# Side-chain changes in a minibinder against Thermodesulfobium tRNA(adenine(34)) deaminase

The target is the tRNA(adenine(34)) deaminase of Thermodesulfobium.

Target sequence: MTNNIINMLYFLSFLSFNAGELPVGAILYKDGKILSMSQNFCERSKSPIEHAEILAIKNAIQRYNRWYIQGSTIYCSLEPCLMCAGAIIECKIKNVIFCVSSKYSTRYILESNNIFCREMFDERFKNLIDRFFKEIRNKKNLYKRSRQILT

Starting binder: DKDNKEIFKAIGEWMLEDAKENGADEKFIKAFEKLEKFIDDNGDKLSFDELMEILAKAYNKYRFKYYKKKQ

Structure prediction before any mutation:
Amino acid sequence: MTNNIINMLYFLSFLSFNAGELPVGAILYKDGKILSMSQNFCERSKSPIEHAEILAIKNAIQRYNRWYIQGSTIYCSLEPCLMCAGAIIECKIKNVIFCVSSKYSTRYILESNNIFCREMFDERFKNLIDRFFKEIRNKKNLYKRSRQILT
Amino acid sequence: DKDNKEIFKAIGEWMLEDAKENGADEKFIKAFEKLEKFIDDNGDKLSFDELMEILAKAYNKYRFKYYKKKQ
């Protein structure tokens, strides 16, 4: 079950990547059941707060309710940012599993609020994030070169 | 692979549910139902990456179109 959830999470990351988004997915899970799955949607929505974790939480609350999701586990491609950590705390989600740690770690904030955190490192997620940023740099460089050729 | 089939069947169900909740028209819903049937019939014959590519292309093109409609 856990390996299948990590593979589903990787698909969500790939889905985000394929759409030109930061390759981050999120899955909310409780009592043997997936409550929601979401992908990062910031670029397509033109909204900096449409993170995968936020969308997963919102969708689960809409489908069930805010009390049902208490005590759940959230699986994240990347360690949650400060905004998402705040949402996780506010919703009383109990466990956070992430596959890549972040430079701006929020683990200590989550743990200070009695939330269990575990890194389940998976190189596929790191490789996808690295490819995303490399391709953004290449697009900027290619655009610069094409303008130089035409001028 | 049987595990790949089950994974992508679950993802397909989530994608269809998401499309319905976001106001997808009947033509798109039927197209996604055909995609779910394709996975059910052929999913064990395809690699994880192949299934991922097929589903990602179909869903992302559609999901982007939806958000444009709602704006």
């Amino acid at each position: 079950m856990t390996n299948n959830i990590i593979n589903m999470l990787y698909f969500l990351s790939f889905l985000s990547f394929n759409a030109g988004e930061l390759p981050v997915g999120a899955i909310l899970y409780k009592d043997g059941k997936i409550l929601s799955m979401s992908q990062n949607f910031c670029e397509r929505s033109k909204s900096p707060i449409e993170h995968a974790e936020i969308l997963a939480i919102k969708n689960a609350i809409q489908r069930y309710n805010r009390w049902y999701i208490q005590g759940s586990t959230i699986y994240c491609s990347l360690e949650p940012c400060l905004m998402c950590a705040g949402a996780i705390i506010e919703c009383k989600i109990k466990n956070v599993i992430f596959c890549v740690s972040s430079k701006y770690s929020t683990r200590y904030i989550l743990e200070s609020n009695n939330i269990f955190c575990r890194e389940m490192f998976d190189e596929r997620f790191k490789n996808l994030i690295d490819r995303f940023f490399k391709e953004i740099r290449n697009k900027k460089n290619l655009y610069k070169r094409s303008r130089q050729i035409l001028t | 692979d049987k595990d790949n089939k089950e994974i992508f069947k679950a993802i397909g169900e989530w994608m269809l549910e998401d499309a319905k909740e976001n106001g997808a028209d009947e033509k798109f819903i039927k197209a996604f139902e055909k995609l779910e049937k394709f996975i059910d019939d052929n999913g064990d014959k395809l690699s994880f990456d192949e299934l991922m590519e097929i589903l990602a292309k179909a869903y992302n093109k559609y999901r982007f179109k939806y958000y444009k409609k709602k704006q």

All structures and binding changes described here are computational predictions, not experimental observations.

1. When I7V, F48Y and N60R are introduced into the current lead, initially the starting design, predicted binding declines. In the lead, Ile7 rests against target Asn4 and Asn7, Phe48 against target Asn7 and Tyr10, and Asn60 hydrogen-bonds to the target's Leu15 backbone. The mutant has no reliable bound structure, and no single change can be blamed.

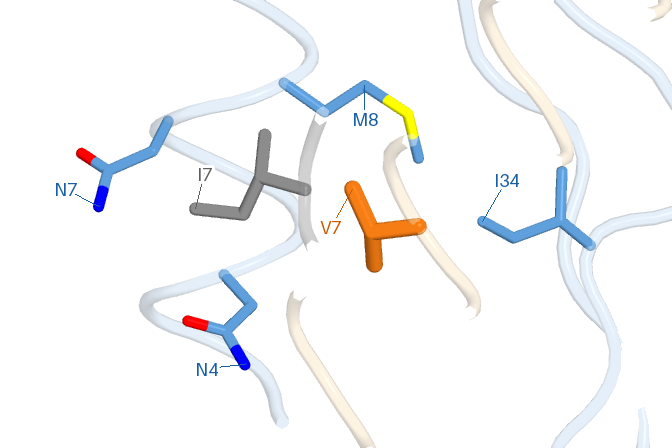
I7V near target Asn4, Asn7, Met8 and Ile34, with the old side chain gray, the new one orange and target residues blue. Only one of the repeated predictions is pictured each time, with dashes for its possible hydrogen bonds; the text goes by what most predictions agree on, which may be fewer bonds.

2. What F48M, Y59R and Y67I do together is reduce predicted binding. They remove three aromatic rings from binder helix 3, which lay against target Asn7 and Tyr10, Leu15, and Phe41, respectively. Lost nonpolar surface is a plausible cause, although the mutant's placement is uncertain.

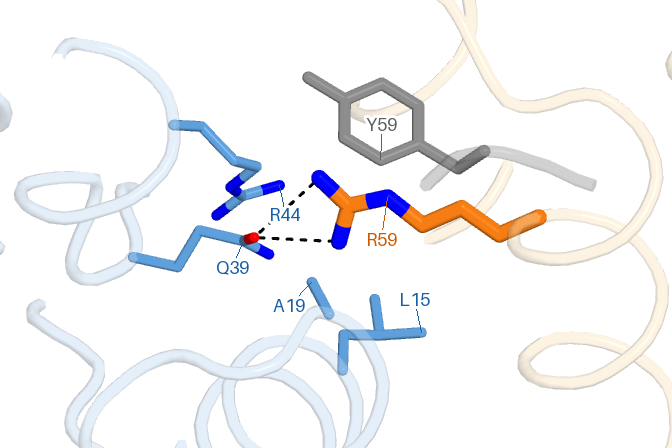
Y59R with target Leu15, Ala19, Gln39 and Arg44.

3. In the F48A, E53D, L55F mutant, predicted recognition of the target is poorer than in the current lead. The first two changes shorten side chains that reached target Asn7, Tyr10 and Phe14, while the third adds bulk beside target Phe11. Either gaps or crowding could be responsible, as no dependable complex emerges.

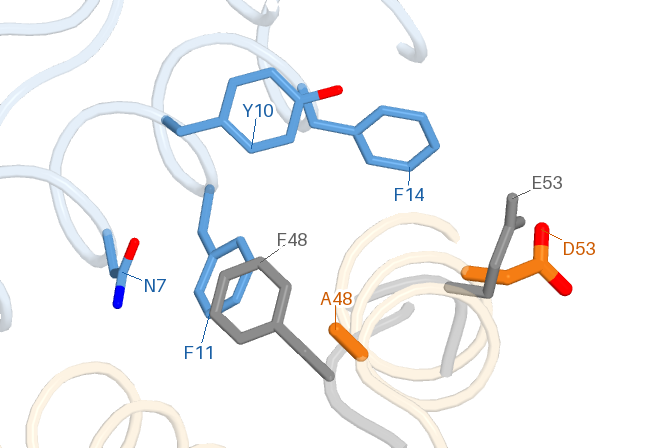
F48A and E53D with target Asn7, Tyr10, Phe11 and Phe14.

4. For the binder carrying M52W, association is predicted to be disfavored relative to the current lead. Its Met52, in helix 3, fits among three target rings, Tyr10, Phe11 and Phe14. The mutant cannot be placed with confidence, which suggests that a large, rigid indole does not fit where flexible methionine does.

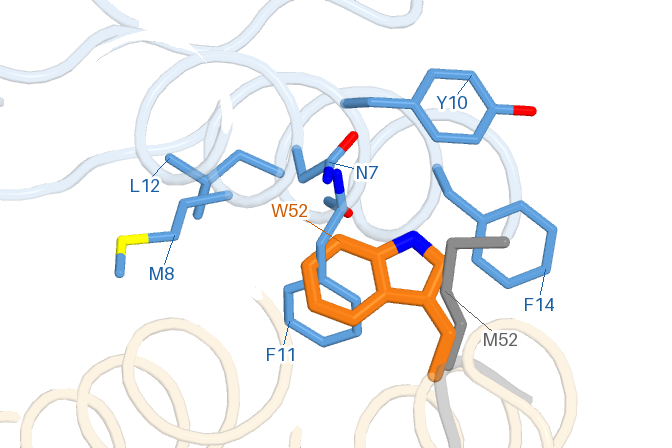
M52W, overlaid on the earlier design's pose, with target Asn7, Met8, Tyr10, Phe11, Leu12 and Phe14.

5. Carrying N60I, the binder is essentially unchanged in predicted binding, and the current lead stays. Isoleucine cannot make asparagine's hydrogen bond to the target's Leu15 backbone, but it lies against target Leu15 and Asn18. Binder Arg63 also loses contact with target Phe41. The added packing may offset these losses.

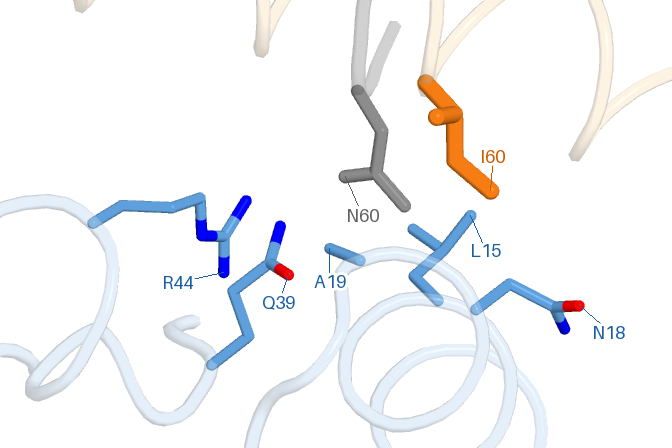
N60I with target Leu15, Asn18, Ala19, Gln39 and Arg44.

6. When I11T, F48L and M52P enter the current lead, computed binding weakens, and no convincing complex forms. Threonine brings a hydroxyl to where binder Ile11 met target Met8 and Phe11, and leucine removes the ring beside target Tyr10. Proline, lacking an amide hydrogen, may also distort helix 3 where it faces the target's aromatic cluster.

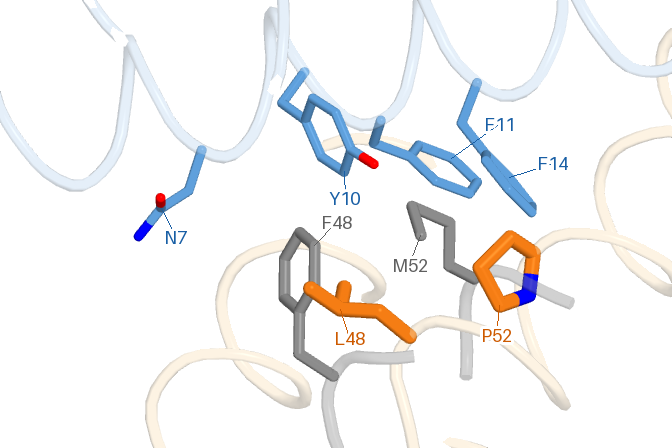
M52P and F48L with target Asn7, Tyr10, Phe11 and Phe14.

7. What I11V, W14Y and K70R do is greatly boost predicted binding, and this mutant becomes the current lead. In binder helix 1, Val11 keeps isoleucine's contacts with target Met8 and Phe11 and adds Met37. The binder's Trp14 lay against target Leu12, Leu15 and Met37, hydrogen-bonding to the Met37 backbone. Tyr14 instead meets target Leu12, Met37 and Ser38, and hydrogen-bonds to Gln39, including its backbone. Binder Arg70, like the lysine before it, makes no lasting contact.

Elsewhere, binder Asp3 and Glu6 engage target Asn4, and binder Ala10 reaches target Met8, while binder Met15 and Tyr59 lose target Phe11 and Leu15, respectively. The smaller side chains may let helix 1 settle closer, but credit belongs to the three changes jointly.

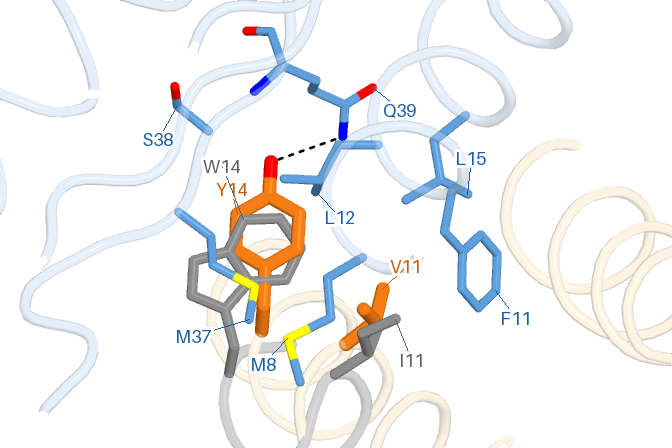
W14Y and I11V with target Met8, Phe11, Leu12, Leu15, Met37, Ser38 and Gln39.

8. In the K57L mutant, predicted recognition roughly equals that of the current lead, which is retained. Neither lysine nor leucine at this helix 3 position holds a contact with the target, which probably explains why removing the charge matters little.

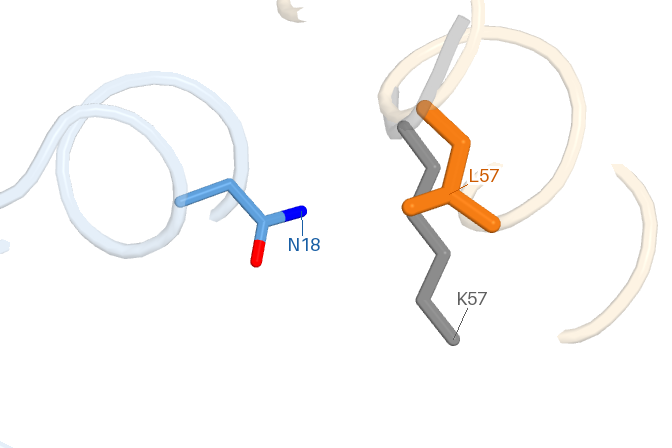
K57L with target Asn18.

9. For the binder carrying D3M, M15I and D49N, predicted association is strongly disfavored relative to the current lead. In the lead, Asp3 touches target Asn4, Met15 now lies against target Leu15, and Asp49 grazes target Tyr10. The mutant loses two negative charges and gains a β-branched side chain in helix 1, but without a reliable bound structure these effects cannot be separated.

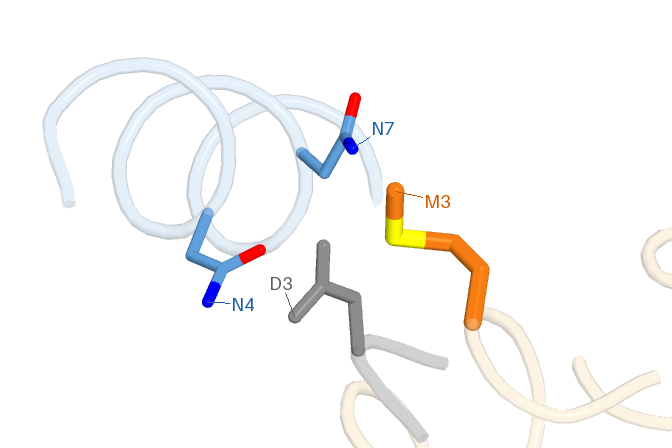
D3M with target Asn4 and Asn7.

10. Carrying N22S, the binder is about level with the current lead in predicted binding, and the change is not kept. Binder Asn22, in helix 1, only brushes target Phe41, and the shorter serine makes no steady contact. That marginal touch appears dispensable.

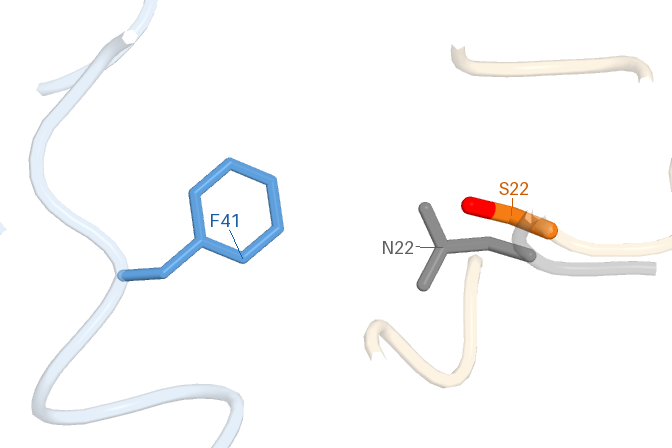
N22S with target Phe41.

11. When L55R is introduced into the current lead, predicted binding falls sharply. Binder Leu55, in helix 3, presses against target Phe11, and the arginine mutant has no well-defined bound position. A charged group is probably costly to bury at this nonpolar contact.

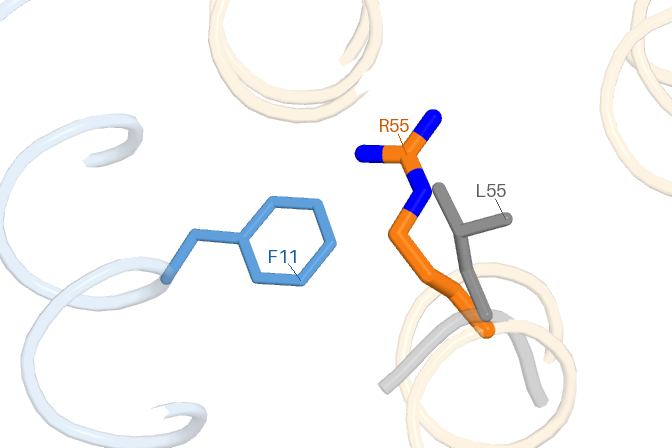
L55R, overlaid on the earlier design's pose, with target Phe11.

12. What L55K does is greatly reduce predicted binding, again leaving no trustworthy complex. Lysine is slimmer than arginine but also long and positive. Both results suggest that target Phe11 needs a compact hydrocarbon neighbor here, which may also support the binder's own core.

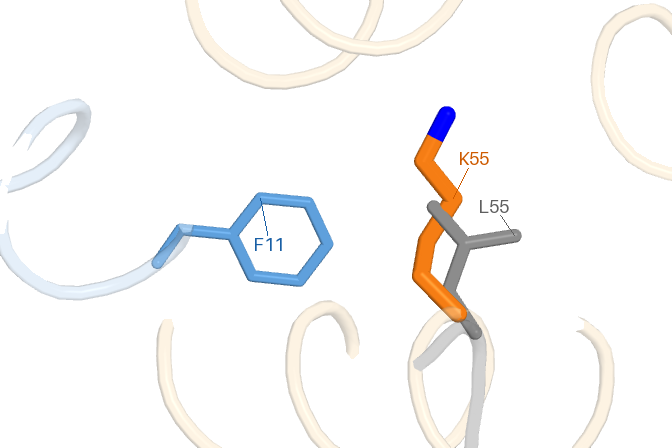
L55K with target Phe11.

13. In the V11W, M15T, E53R mutant, predicted recognition is far poorer than in the current lead. Tryptophan may overfill the space binder Val11 occupies among target Met8, Phe11 and Met37. Threonine offers less nonpolar surface to target Leu15, and arginine reverses the charge beside target Phe14. With the mutant's placement unresolved, any of these could contribute.

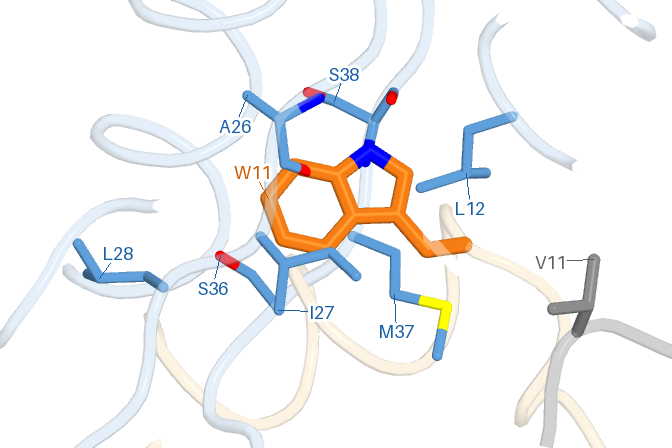
V11W, overlaid on the earlier design's pose, with target Leu12, Ala26, Ile27, Leu28, Ser36, Met37 and Ser38.

14. For the binder carrying F64D, predicted association is strongly favored over the current lead, which it replaces. Neither the lead's Phe64 nor the new aspartate, late in helix 3, makes a steady target contact, so direct contacts do not explain the gain. Binder Tyr59 picks up target Phe11 and Leu15, while binder Tyr67 leaves target Arg44. An acid may suit the neighborhood of Arg44 better than an unengaged ring does, although it forms no salt bridge.

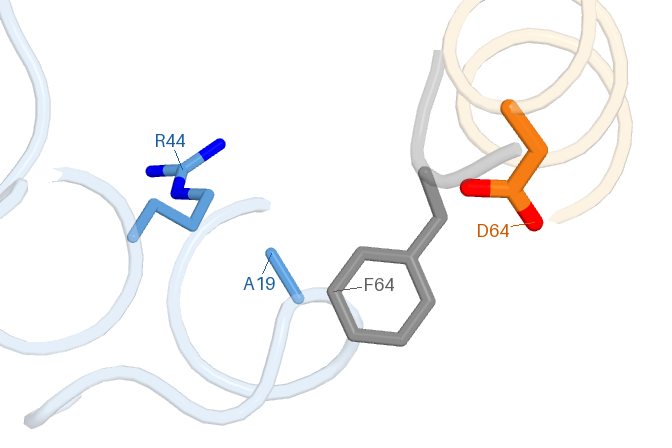
F64D with target Ala19 and Arg44.

15. Carrying D1S, I7V and F8V, the binder is impaired in predicted binding relative to the current lead. Binder position 1 stays clear of the target, and Val7 retains isoleucine's contacts with target Asn4, Asn7 and Met8. Val8, however, only skims target Phe11, against which the phenylalanine rested. Binder Asp3, Phe48 and Tyr59 also lose target Asn4, Tyr10 and Phe11, respectively, suggesting a generally looser fit.

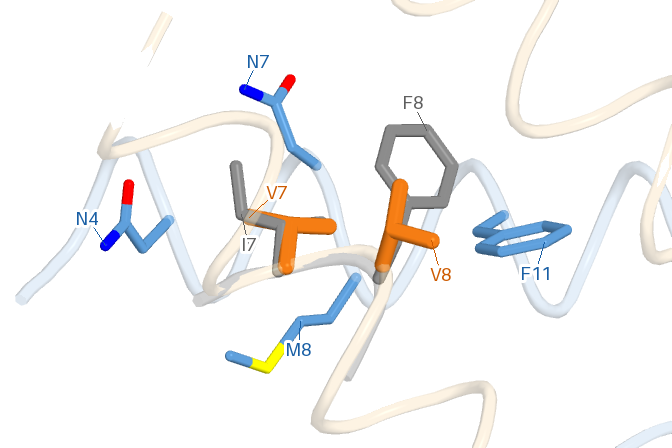
I7V and F8V with target Asn4, Asn7, Met8 and Phe11.

16. When N60R is introduced alone into the current lead, predicted binding drops steeply. Binder Asn60 now hydrogen-bonds to the target's Asn18 backbone, whereas arginine merely lies against that residue. Binder Tyr59 loses target Phe11, and binder Tyr67 regains target Arg44. Since isoleucine was tolerated here in the starting design, arginine's length or its charge near Arg44 may matter more than the lost bond.

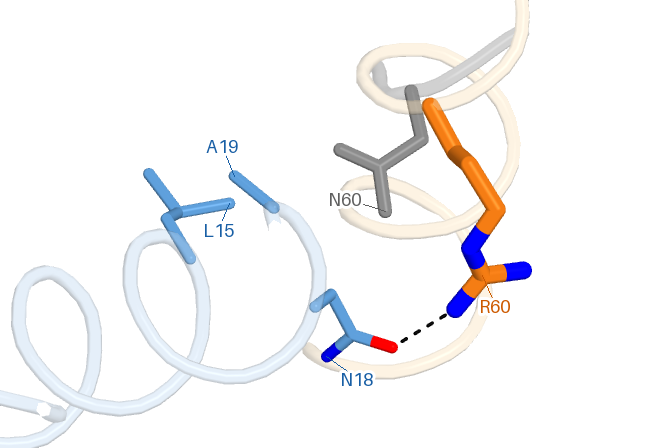
N60R with target Leu15, Asn18 and Ala19.

17. What N4D, F8V and N42Y do is markedly reduce predicted binding relative to the current lead. Binder positions 4 and 42 make no steady target contact before or after, and Val8 still meets target Phe11. However, binder Asp3 and Glu6 both release target Asn4, and binder Phe48 leaves target Tyr10. As in mutant 15, losing the binder's Phe8 ring may loosen the interface, but F8V is never tested alone.

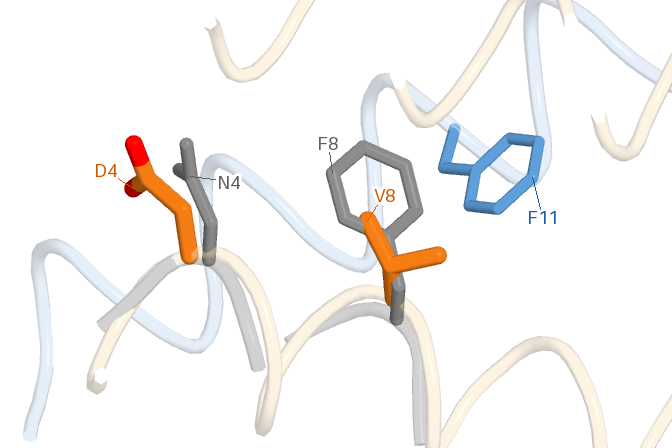
F8V and N4D with target Phe11.

The best design overall is mutant 14, which carries I11V, W14Y, K70R and F64D. It has a confidently modelled interface and is predicted to bind far better than the starting design.

Final binder: DKDNKEIFKAVGEYMLEDAKENGADEKFIKAFEKLEKFIDDNGDKLSFDELMEILAKAYNKYRDKYYKKRQ

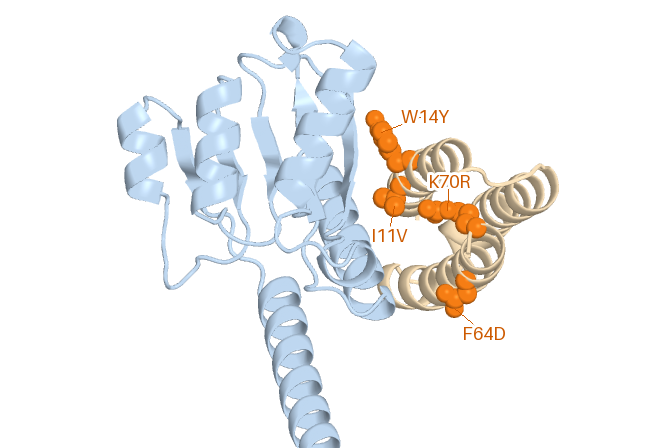
The final complex, with the target pale blue, the binder pale orange and side chains that differ from the start as orange spheres.

The predictions favor a binder that covers the target's N-terminal helix with closely fitted, mostly nonpolar side chains. Target Phe11 is central, met by binder Phe8, Val11, Met52 and Tyr59, with leucine preferred at nearby binder position 55. Binder Phe48 and Met52 cover target Tyr10, while Met52, Glu53 and Ala56 meet target Phe14. Binder Ile7 and Ala10 lie against target Met8, and binder Met15 and Tyr59 against target Leu15. Toward target Met37, valine at 11 and tyrosine at 14 are favored as part of a joint change.

Polar contacts line the edges: binder Glu6 with target Asn4, binder Asn60 with the target's Asn18 backbone, and binder Glu17 in a salt bridge with target Arg63. Aspartate is preferred to phenylalanine at binder position 64, and positions 22 and 57 tolerate the changes tried. The predictions argue against tryptophan at 52, lysine or arginine at 55, arginine at 60 and, less certainly, shrinking Phe8 or replacing Phe48.